# Fitting a minibinder to a Knr4/Smi1-like domain

How can a small protein cover exposed aromatic rings while also satisfying the acidic side chains and backbone groups around them? The rings favor nonpolar company, whereas polar groups need replacements for the water they lose. That was the problem posed by this site on a Knr4/Smi1-like domain-containing protein from Rhodobacterales.

The target sequence: MFKDKDWHVQIGAAPTELDDLMAASGNSLPDDYLSFLSMSNGGEGPLSIDPLNLVLDDAAFVAETMRAGTFATFFPGLIVIGSNGAGEAIAFDFRRGEANGIVYFDVTNSDLSESIQPLAASFTELMSLVNPREA

The starting binder, 70 residues long: MKKKYRLVKFKKLDYSDSHRLVGITEIGDEVDKVLEELKENSVRYEEDGNTTTYYFEDGNKIVAVDLLAN

This is the structural model for those sequences.
Amino acid sequence: MFKDKDWHVQIGAAPTELDDLMAASGNSLPDDYLSFLSMSNGGEGPLSIDPLNLVLDDAAFVAETMRAGTFATFFPGLIVIGSNGAGEAIAFDFRRGEANGIVYFDVTNSDLSESIQPLAASFTELMSLVNPREA
Amino acid sequence: MKKKYRLVKFKKLDYSDSHRLVGITEIGDEVDKVLEELKENSVRYEEDGNTTTYYFEDGNKIVAVDLLAN
């Protein structure tokens, strides 16, 4: 899956960590994302398009932020799963009630909704945007 | 008299120069006290438009966004 990608691999999430995330999210999160976390529980890699980098959060952190409302308070309908390693967040878009791809946005912008940009149609597509590993 | 800031919290990754977005809060009460504490605890800070970035000794940072600035 990521053997040809410039991806800093993390140890895969334990089954209990994935169960916790599924419970925290009410089983709303896509299977391709959860499967990826079982192989790499977070990580980092450059993207070929804006926002040019992906720092993927680990399962436990995403579960914690969902339970606490850390991001949902400010970005209703977005489930933040990472960032570009700087001021742009990367999130699943549930603003219309169901999964509608992945967006990114500038968390330091005074008007958060104006900064929301489409990034990928699915988590699988998001990971396809990670730059290839140099030969 | 009214002040409103967003504080965006970042934690330095152990394995790269990137930061992980770890929290967001908004403050409207005791804003001057909170911002003064951020300044006192930081090793340096930078102002740019409506934002101030506070850098800490451990590599973490906080971006304070003035939500009512022009």

Every structure and effect described here came from computational prediction, and none was measured.

At the start, the binder's second strand laid L21, V22 and I24 across a patch formed by target F61, F71, F74 and F75, while binder R20 paired with target D57 and D58. The preceding binder loop reached target E44, and binder R6 hydrogen-bonded to the backbone of target V107 and N109. Each candidate was built on the current lead, the best design up to that point.

## The aromatic patch and the binder loop

V22I/I24D/V65S made predicted affinity fall sharply. Binder I24 had rested against target F71, F74, F75 and V107, and aspartate kept only F74 and F75. The other changed residues retained their partners, so a charge among nonpolar rings was the likeliest cost.

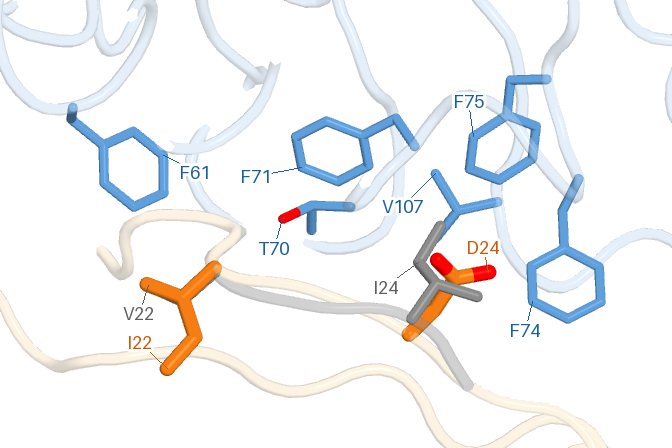
I24D and V22I near target F61, F71, F74 and F75, with old side chains gray, new ones orange and target residues blue. Here and below, any dashes link polar atoms that lie close in one sampled model; some don't hold up in repeat predictions, and the text doesn't count them.

L13I/Y15A/S18T was expected to be a weaker binder. Binder I13 still met target V55, and T18 preserved the hydrogen bond to target E44. Alanine, however, lost the tyrosine's contacts with target H8 and E44, suggesting that the ring provided useful cover.

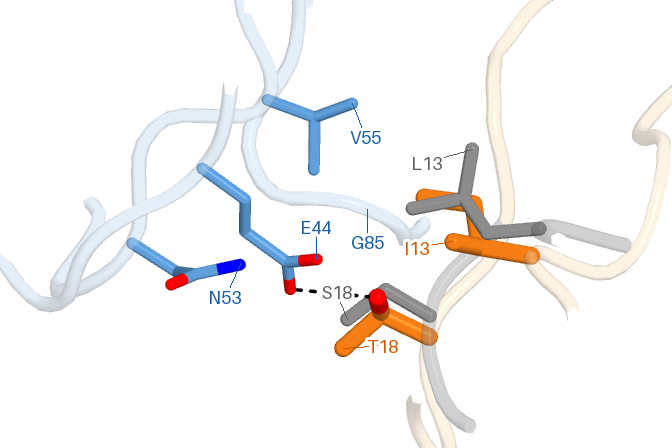
S18T and L13I beside target E44, V55 and G85.

With Y15T/I24Y/L67T, the modelled interface deteriorated greatly. Binder T15 only grazed target H8 and Q10, Y24 lost target F75, and position 67 remained peripheral. Removing a ring from the loop and adding a bulky one to the strand may both have hurt, despite new contacts for binder L21.

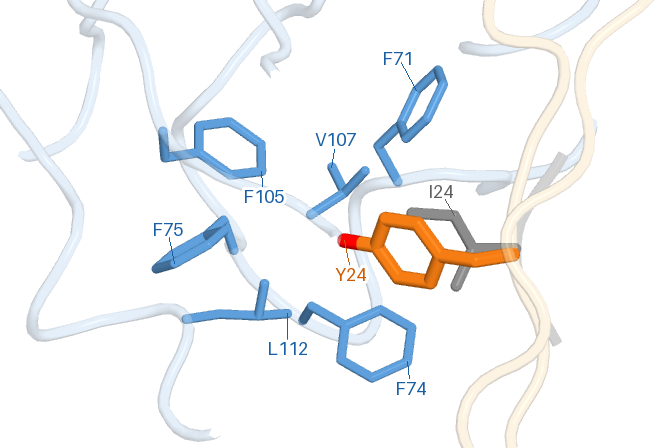
I24Y among target F71, F74, F75 and V107.

## The target's backbone and the binder's sheet

R6Q/L21K/N50T was predicted to be severely damaging. Binder Q6 lacked arginine's backbone hydrogen bonds, and T50 lost a marginal contact. Binder K21 bonded to the backbone of target A86 and E88, but its charge lay near F71 and V107, where shedding water was probably expensive.

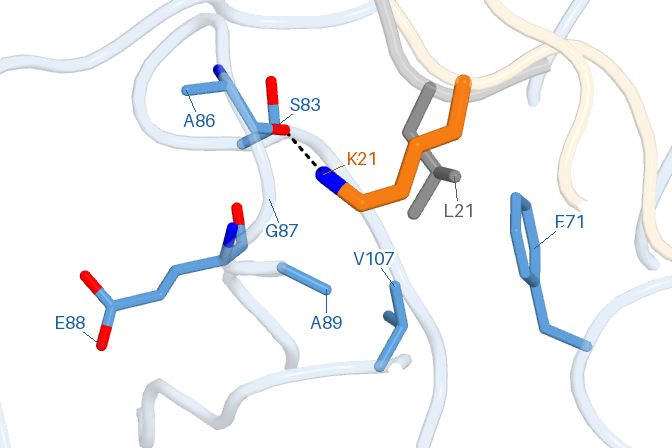
L21K with target F71, A86, E88 and V107.

Predicted affinity fell with R6M/Y15F/V63I/L67Q. Binder F15 and I63 preserved the old contacts, and Q67 lost only a faint one. Methionine leaned on target F74, but its side chain could not donate hydrogen bonds to V107 and N109, a plausible source of the decline.

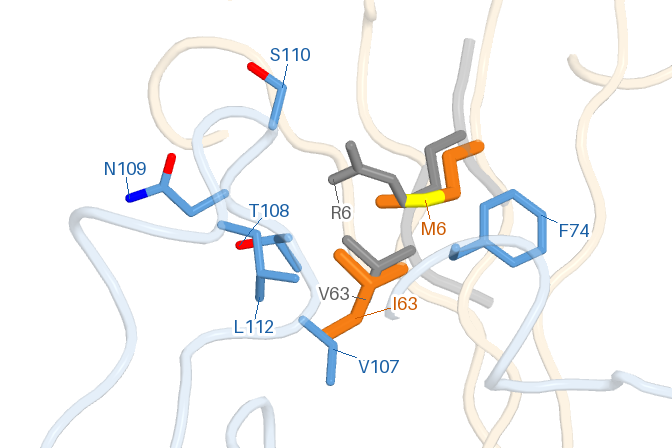
R6M and V63I near target F74, V107, T108 and N109.

L13F/E26M/V63T was expected to bind much more weakly. The binder adopted a different pose: its position 13 moved from target V55 to F74, its position 26 moved from target F74 to G85 and A86, and T63 lost target T108. So broad a rearrangement obscured which change was responsible.

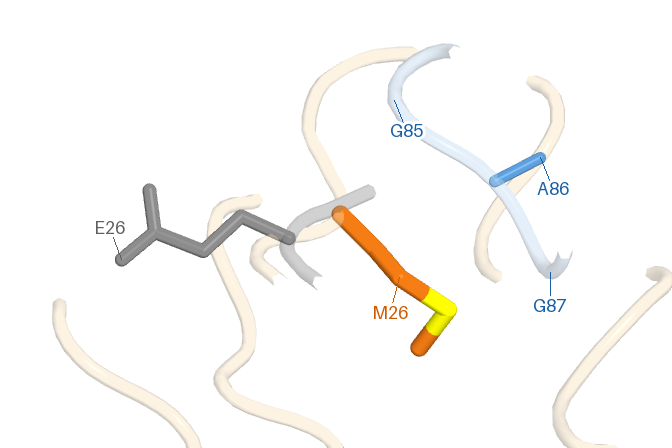
E26M near target G85, A86 and G87, with the old binder laid onto the new pose.

R6T/S16R/V63R/V65K was predicted to be strongly deleterious. Binder R16 formed a salt bridge with target D6, while R63 and K65 bonded to the backbone of target A86 and T108, respectively. Yet binder T6 lost steady contact, and position 16 gave up its hydrogen bond to target E44. The new polar contacts apparently could not compensate.

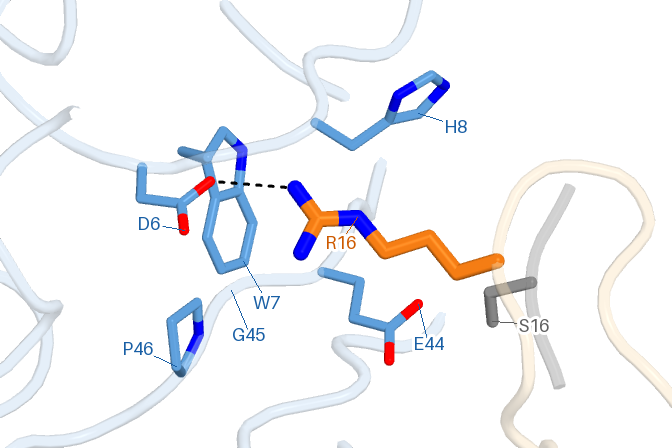
S16R beside target D6, H8 and E44.

For R6H/F10K/L21E/E26Q, predicted affinity dropped steeply. The binder could not be placed reliably, leaving no new contacts to interpret. Its F10 had covered target A86 and G87, and its L21 had met target F71 and V107, so charging both positions may have disrupted the nonpolar face. The starting design remained the current lead.

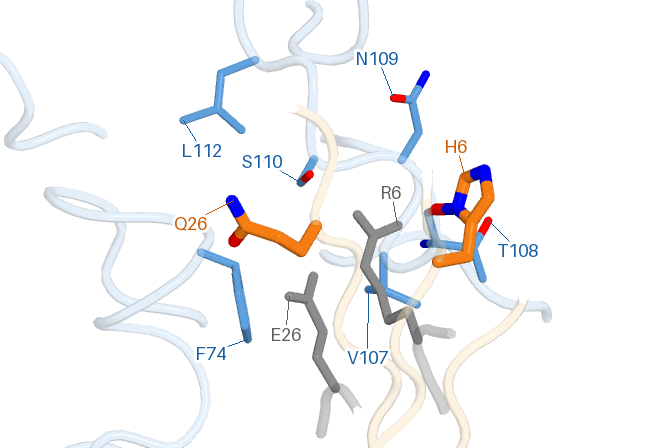
R6H and E26Q with target F74, V107 and N109.

## The second strand and its neighbors

R20K/I24V/T25E was expected to be a stronger binder, and all three changes were carried forward. Binder K20 kept the salt bridge to target D58 and the contact with F61, but lost D57. Binder V24 still met target F71, F74 and F75, E25 only brushed F74, and binder L67 settled against target S110. Valine may have fitted the rings more comfortably while staying branched and nonpolar, though the contacts did not clearly explain the gain.

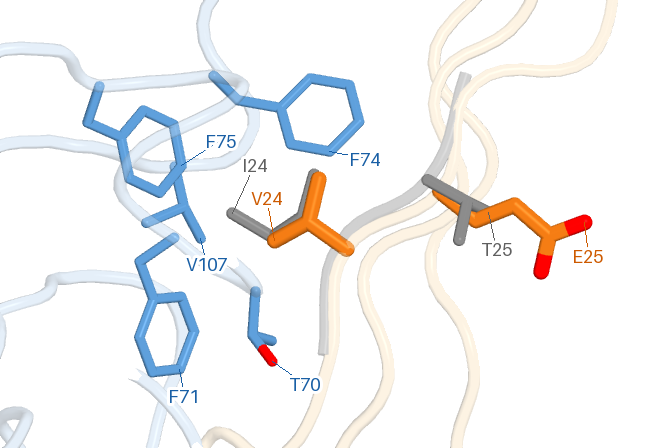
I24V and T25E against target F71, F74 and F75.

H19S/K20R/E25V/V65N lowered predicted affinity relative to this new lead. Binder S19 retained the backbone-to-backbone hydrogen bond with target G85, R20 still paired with target D58, and V25 stayed marginal. Binder N65 gained a bond to the backbone of target T108. Losses elsewhere, between binder R6 and target L112 and between binder S18 and target G85, may have outweighed it.

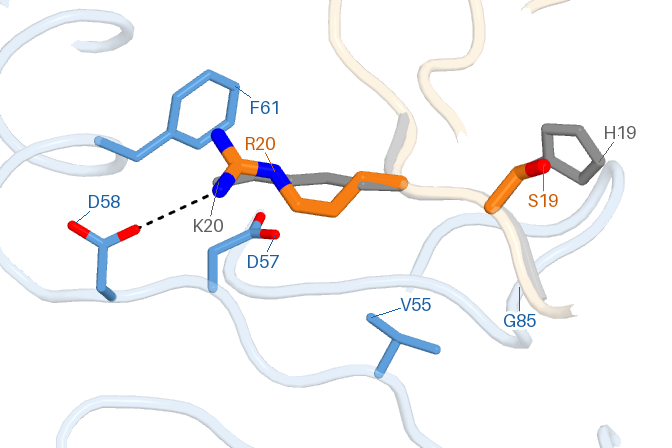
K20R and H19S near target D57, D58, F61 and G85.

The modelled interface deteriorated badly with F10G/L13E/E25R, and no dependable pose emerged. Glycine removed the ring that had covered target A86 and G87, while glutamate put a charge where leucine had met target V55. Either could have contributed, as could the charge reversal at binder position 25.

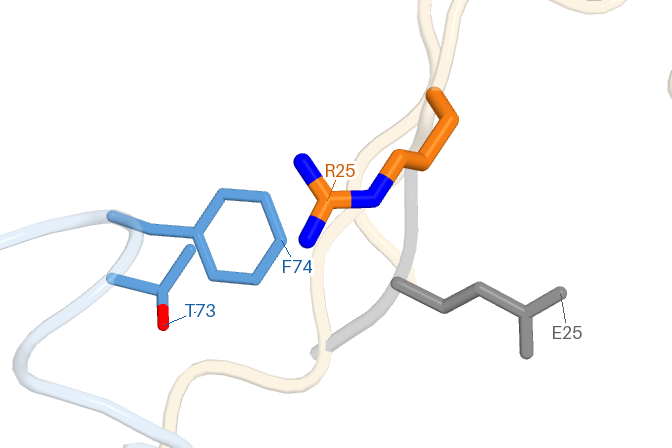
E25R near target T73 and F74, with the variant laid onto the earlier design's pose.

L21G/E25Y/E26P/V63A was predicted to be highly damaging, again leaving the binder's placement uncertain. Trimming binder L21 and V63 removed nonpolar surface that had faced target F71, V107 and T108. Glycine may also have loosened the strand, but the four effects could not be separated.

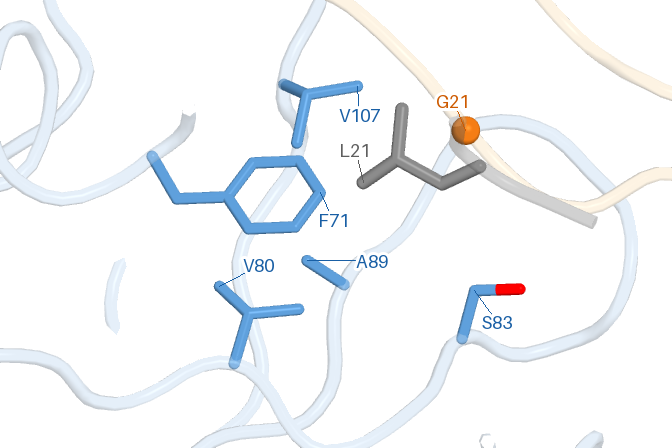
L21G near target F71, A89 and V107, with the variant superimposed on the earlier design's pose.

## The first strand and the rim of the site

F10V/Y15G/V63L gave an expected weaker binder. Binder V10 scarcely reached target A86, G15 lost target H8 and E44, and L63 only skimmed target T108. Binder R6 also lost its bond to target N109. The smaller residues at 10 and 15 probably could not span the gaps that rings had filled.

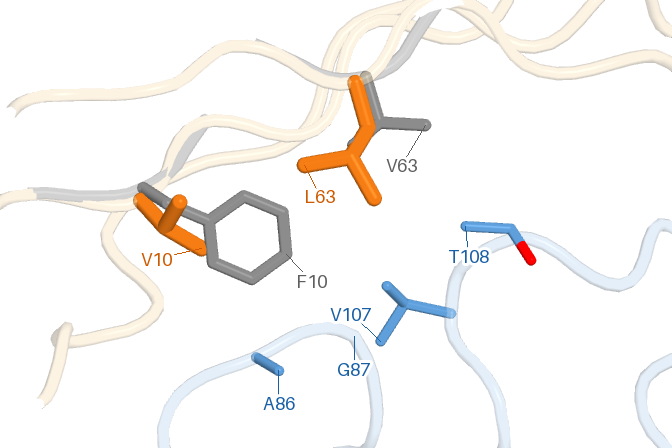
F10V and V63L beside target A86, G87, V107 and T108.

R6F/H19S/K20M was predicted to be deleterious. Binder F6 joined target F74 and F75 at the expense of arginine's backbone bonds. Binder M20 kept target F61 but lost the salt bridge to D58, while S19 preserved its backbone bond. Added nonpolar contact seemed a poor exchange for these polar links.

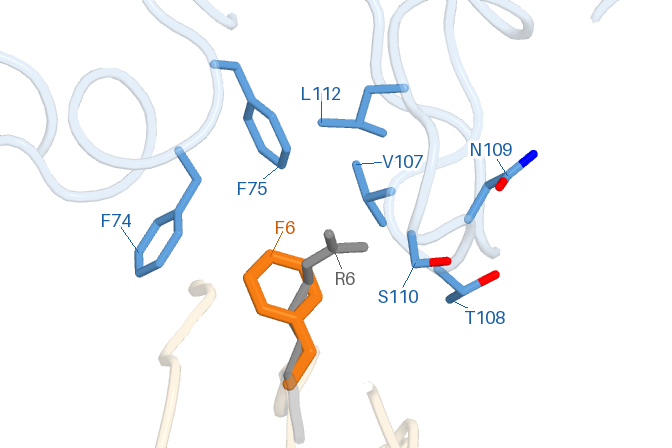
R6F with target F74, F75, V107 and N109.

With R6K/Y15W/G23D/E26P, predicted affinity rose, and this candidate became the current lead. Binder K6 kept the backbone bonds to target V107 and N109 while lying against F74 and T108. Binder W15 covered target H8 and hydrogen-bonded to E44, as an indole's broad ring and NH group allow.

Binder P26 maintained contact with target F74, and D23 only grazed target T70 and F71. Binder F10 and L67 also found new partners in target V107 and F74, respectively. Combining surface cover with hydrogen bonding at positions 6 and 15 was a plausible benefit, although no change was tested alone.

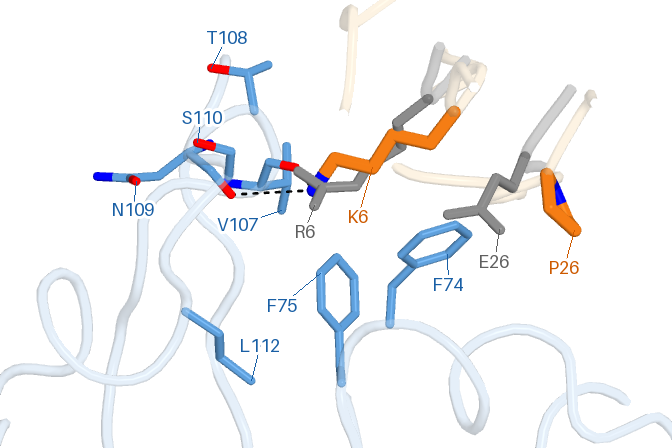
R6K and E26P near target F74, V107, T108 and N109.

K11Q/E40R/T53S was predicted to be neutral and was not kept. None of these binder positions touched the target consistently before or after, which probably explained why even a charge reversal in the helix made little difference.

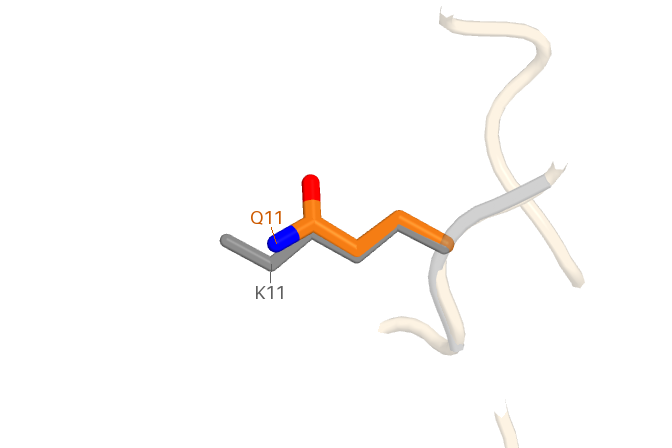
K11Q, with no target residue close enough to be drawn.

Predicted affinity plunged with V8I/F10L/D23G/E25Q, which had no trustworthy pose. Binder V8 and F10 had both rested on target V107, so reshaping them together may have spoiled that fit. Glycine at 23 had been compatible with earlier leads, and position 25 had been peripheral, making those changes less obvious causes.

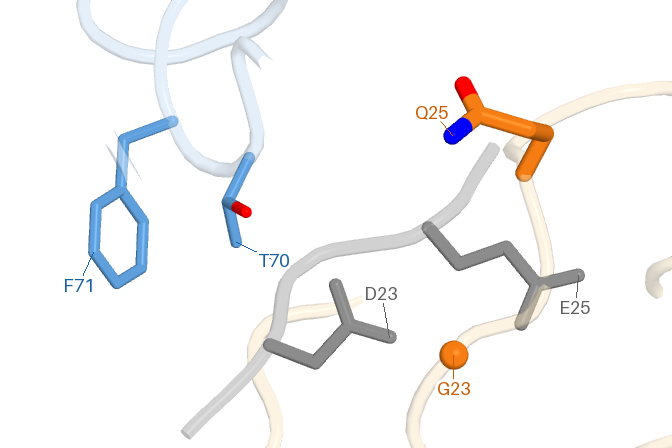
E25Q and D23G near target T70 and F71, with the variant placed on the earlier design's pose.

W15Y/V24I/P26E restored three starting residues, and the modelled interface deteriorated. Binder I24 and E26 kept the same aromatic partners, but Y15 lacked tryptophan's hydrogen bond to target E44. Binder K6 also slipped from target T108, and F10 from target V107. This supported W15, V24 and P26 as a group without singling one out.

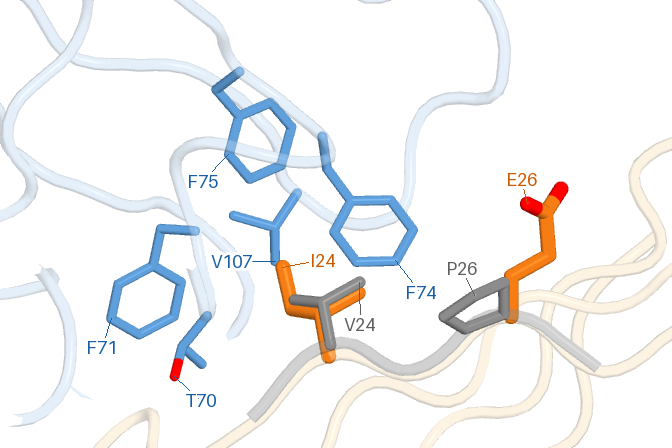
V24I and P26E beside target F71, F74 and F75.

F10T/T51S/L67K was predicted to be damaging. Binder T10 lost target G87 and V107, whereas K67 still met target F74 and S51 made no steady contact. Binder K6, V22 and V63 each lost an interaction too, hinting that the phenylalanine had helped seat the wider sheet.

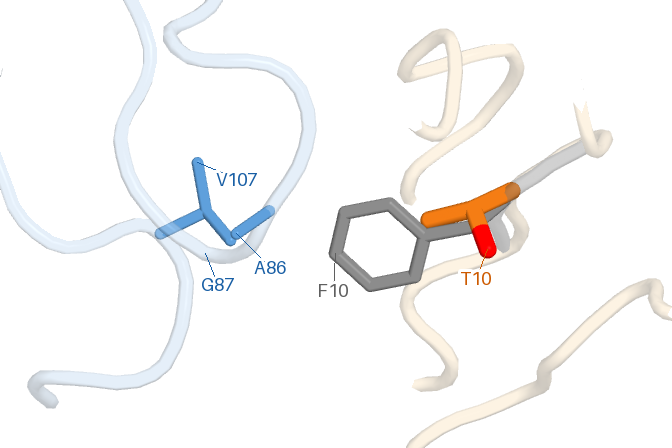
F10T near target A86, G87 and V107.

## The whole binding face

The best design overall came from the R6K/Y15W/G23D/E26P candidate, which also inherited R20K/I24V/T25E. It was expected to be a stronger binder than the start, and its interface was modelled with confidence.

Its sequence: MKKKYKLVKFKKLDWSDSHKLVDVEPIGDEVDKVLEELKENSVRYEEDGNTTTYYFEDGNKIVAVDLLAN

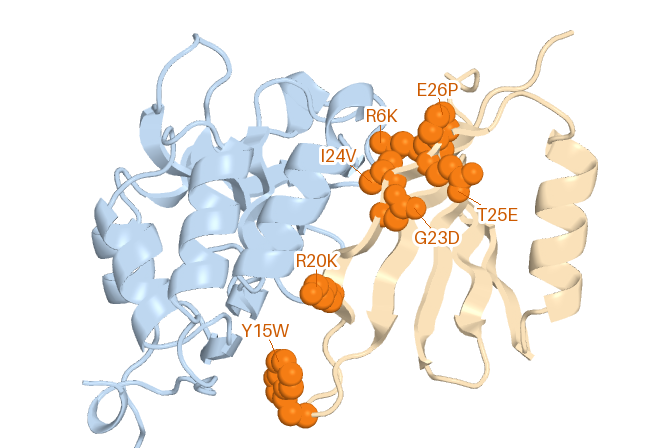
The final complex, with the target pale blue, the binder pale orange and side chains that differ from the start as orange spheres.

Because changes always came in groups, the preferences at individual positions remained inferences. At the center, the predictions favored branched nonpolar side chains at binder positions 21, 22 and 24 against the target's phenylalanines. Alongside them, they favored binder V8 and F10 over target V107, and binder V63 and V65 against target T108, with binder P26 and L67 bordering target F74.

Around that center, the predictions favored a long, positively charged donor at binder position 6 for the backbone of target V107 and N109, and a basic residue at 20 for target D58. In the binder loop, they preferred a large aromatic residue at 15, tryptophan in the best design, with small hydroxyl residues at 16 and 18 for target E44. Binder position 19 held target G85 through its backbone.

The predictions argued against charges at binder positions 21 and 24, removing the rings at 10 and 15, and trading the polar links at 6 and 20 for nonpolar bulk. They favored a closely fitting nonpolar face, edged with side chains that both covered the target and hydrogen-bonded to it.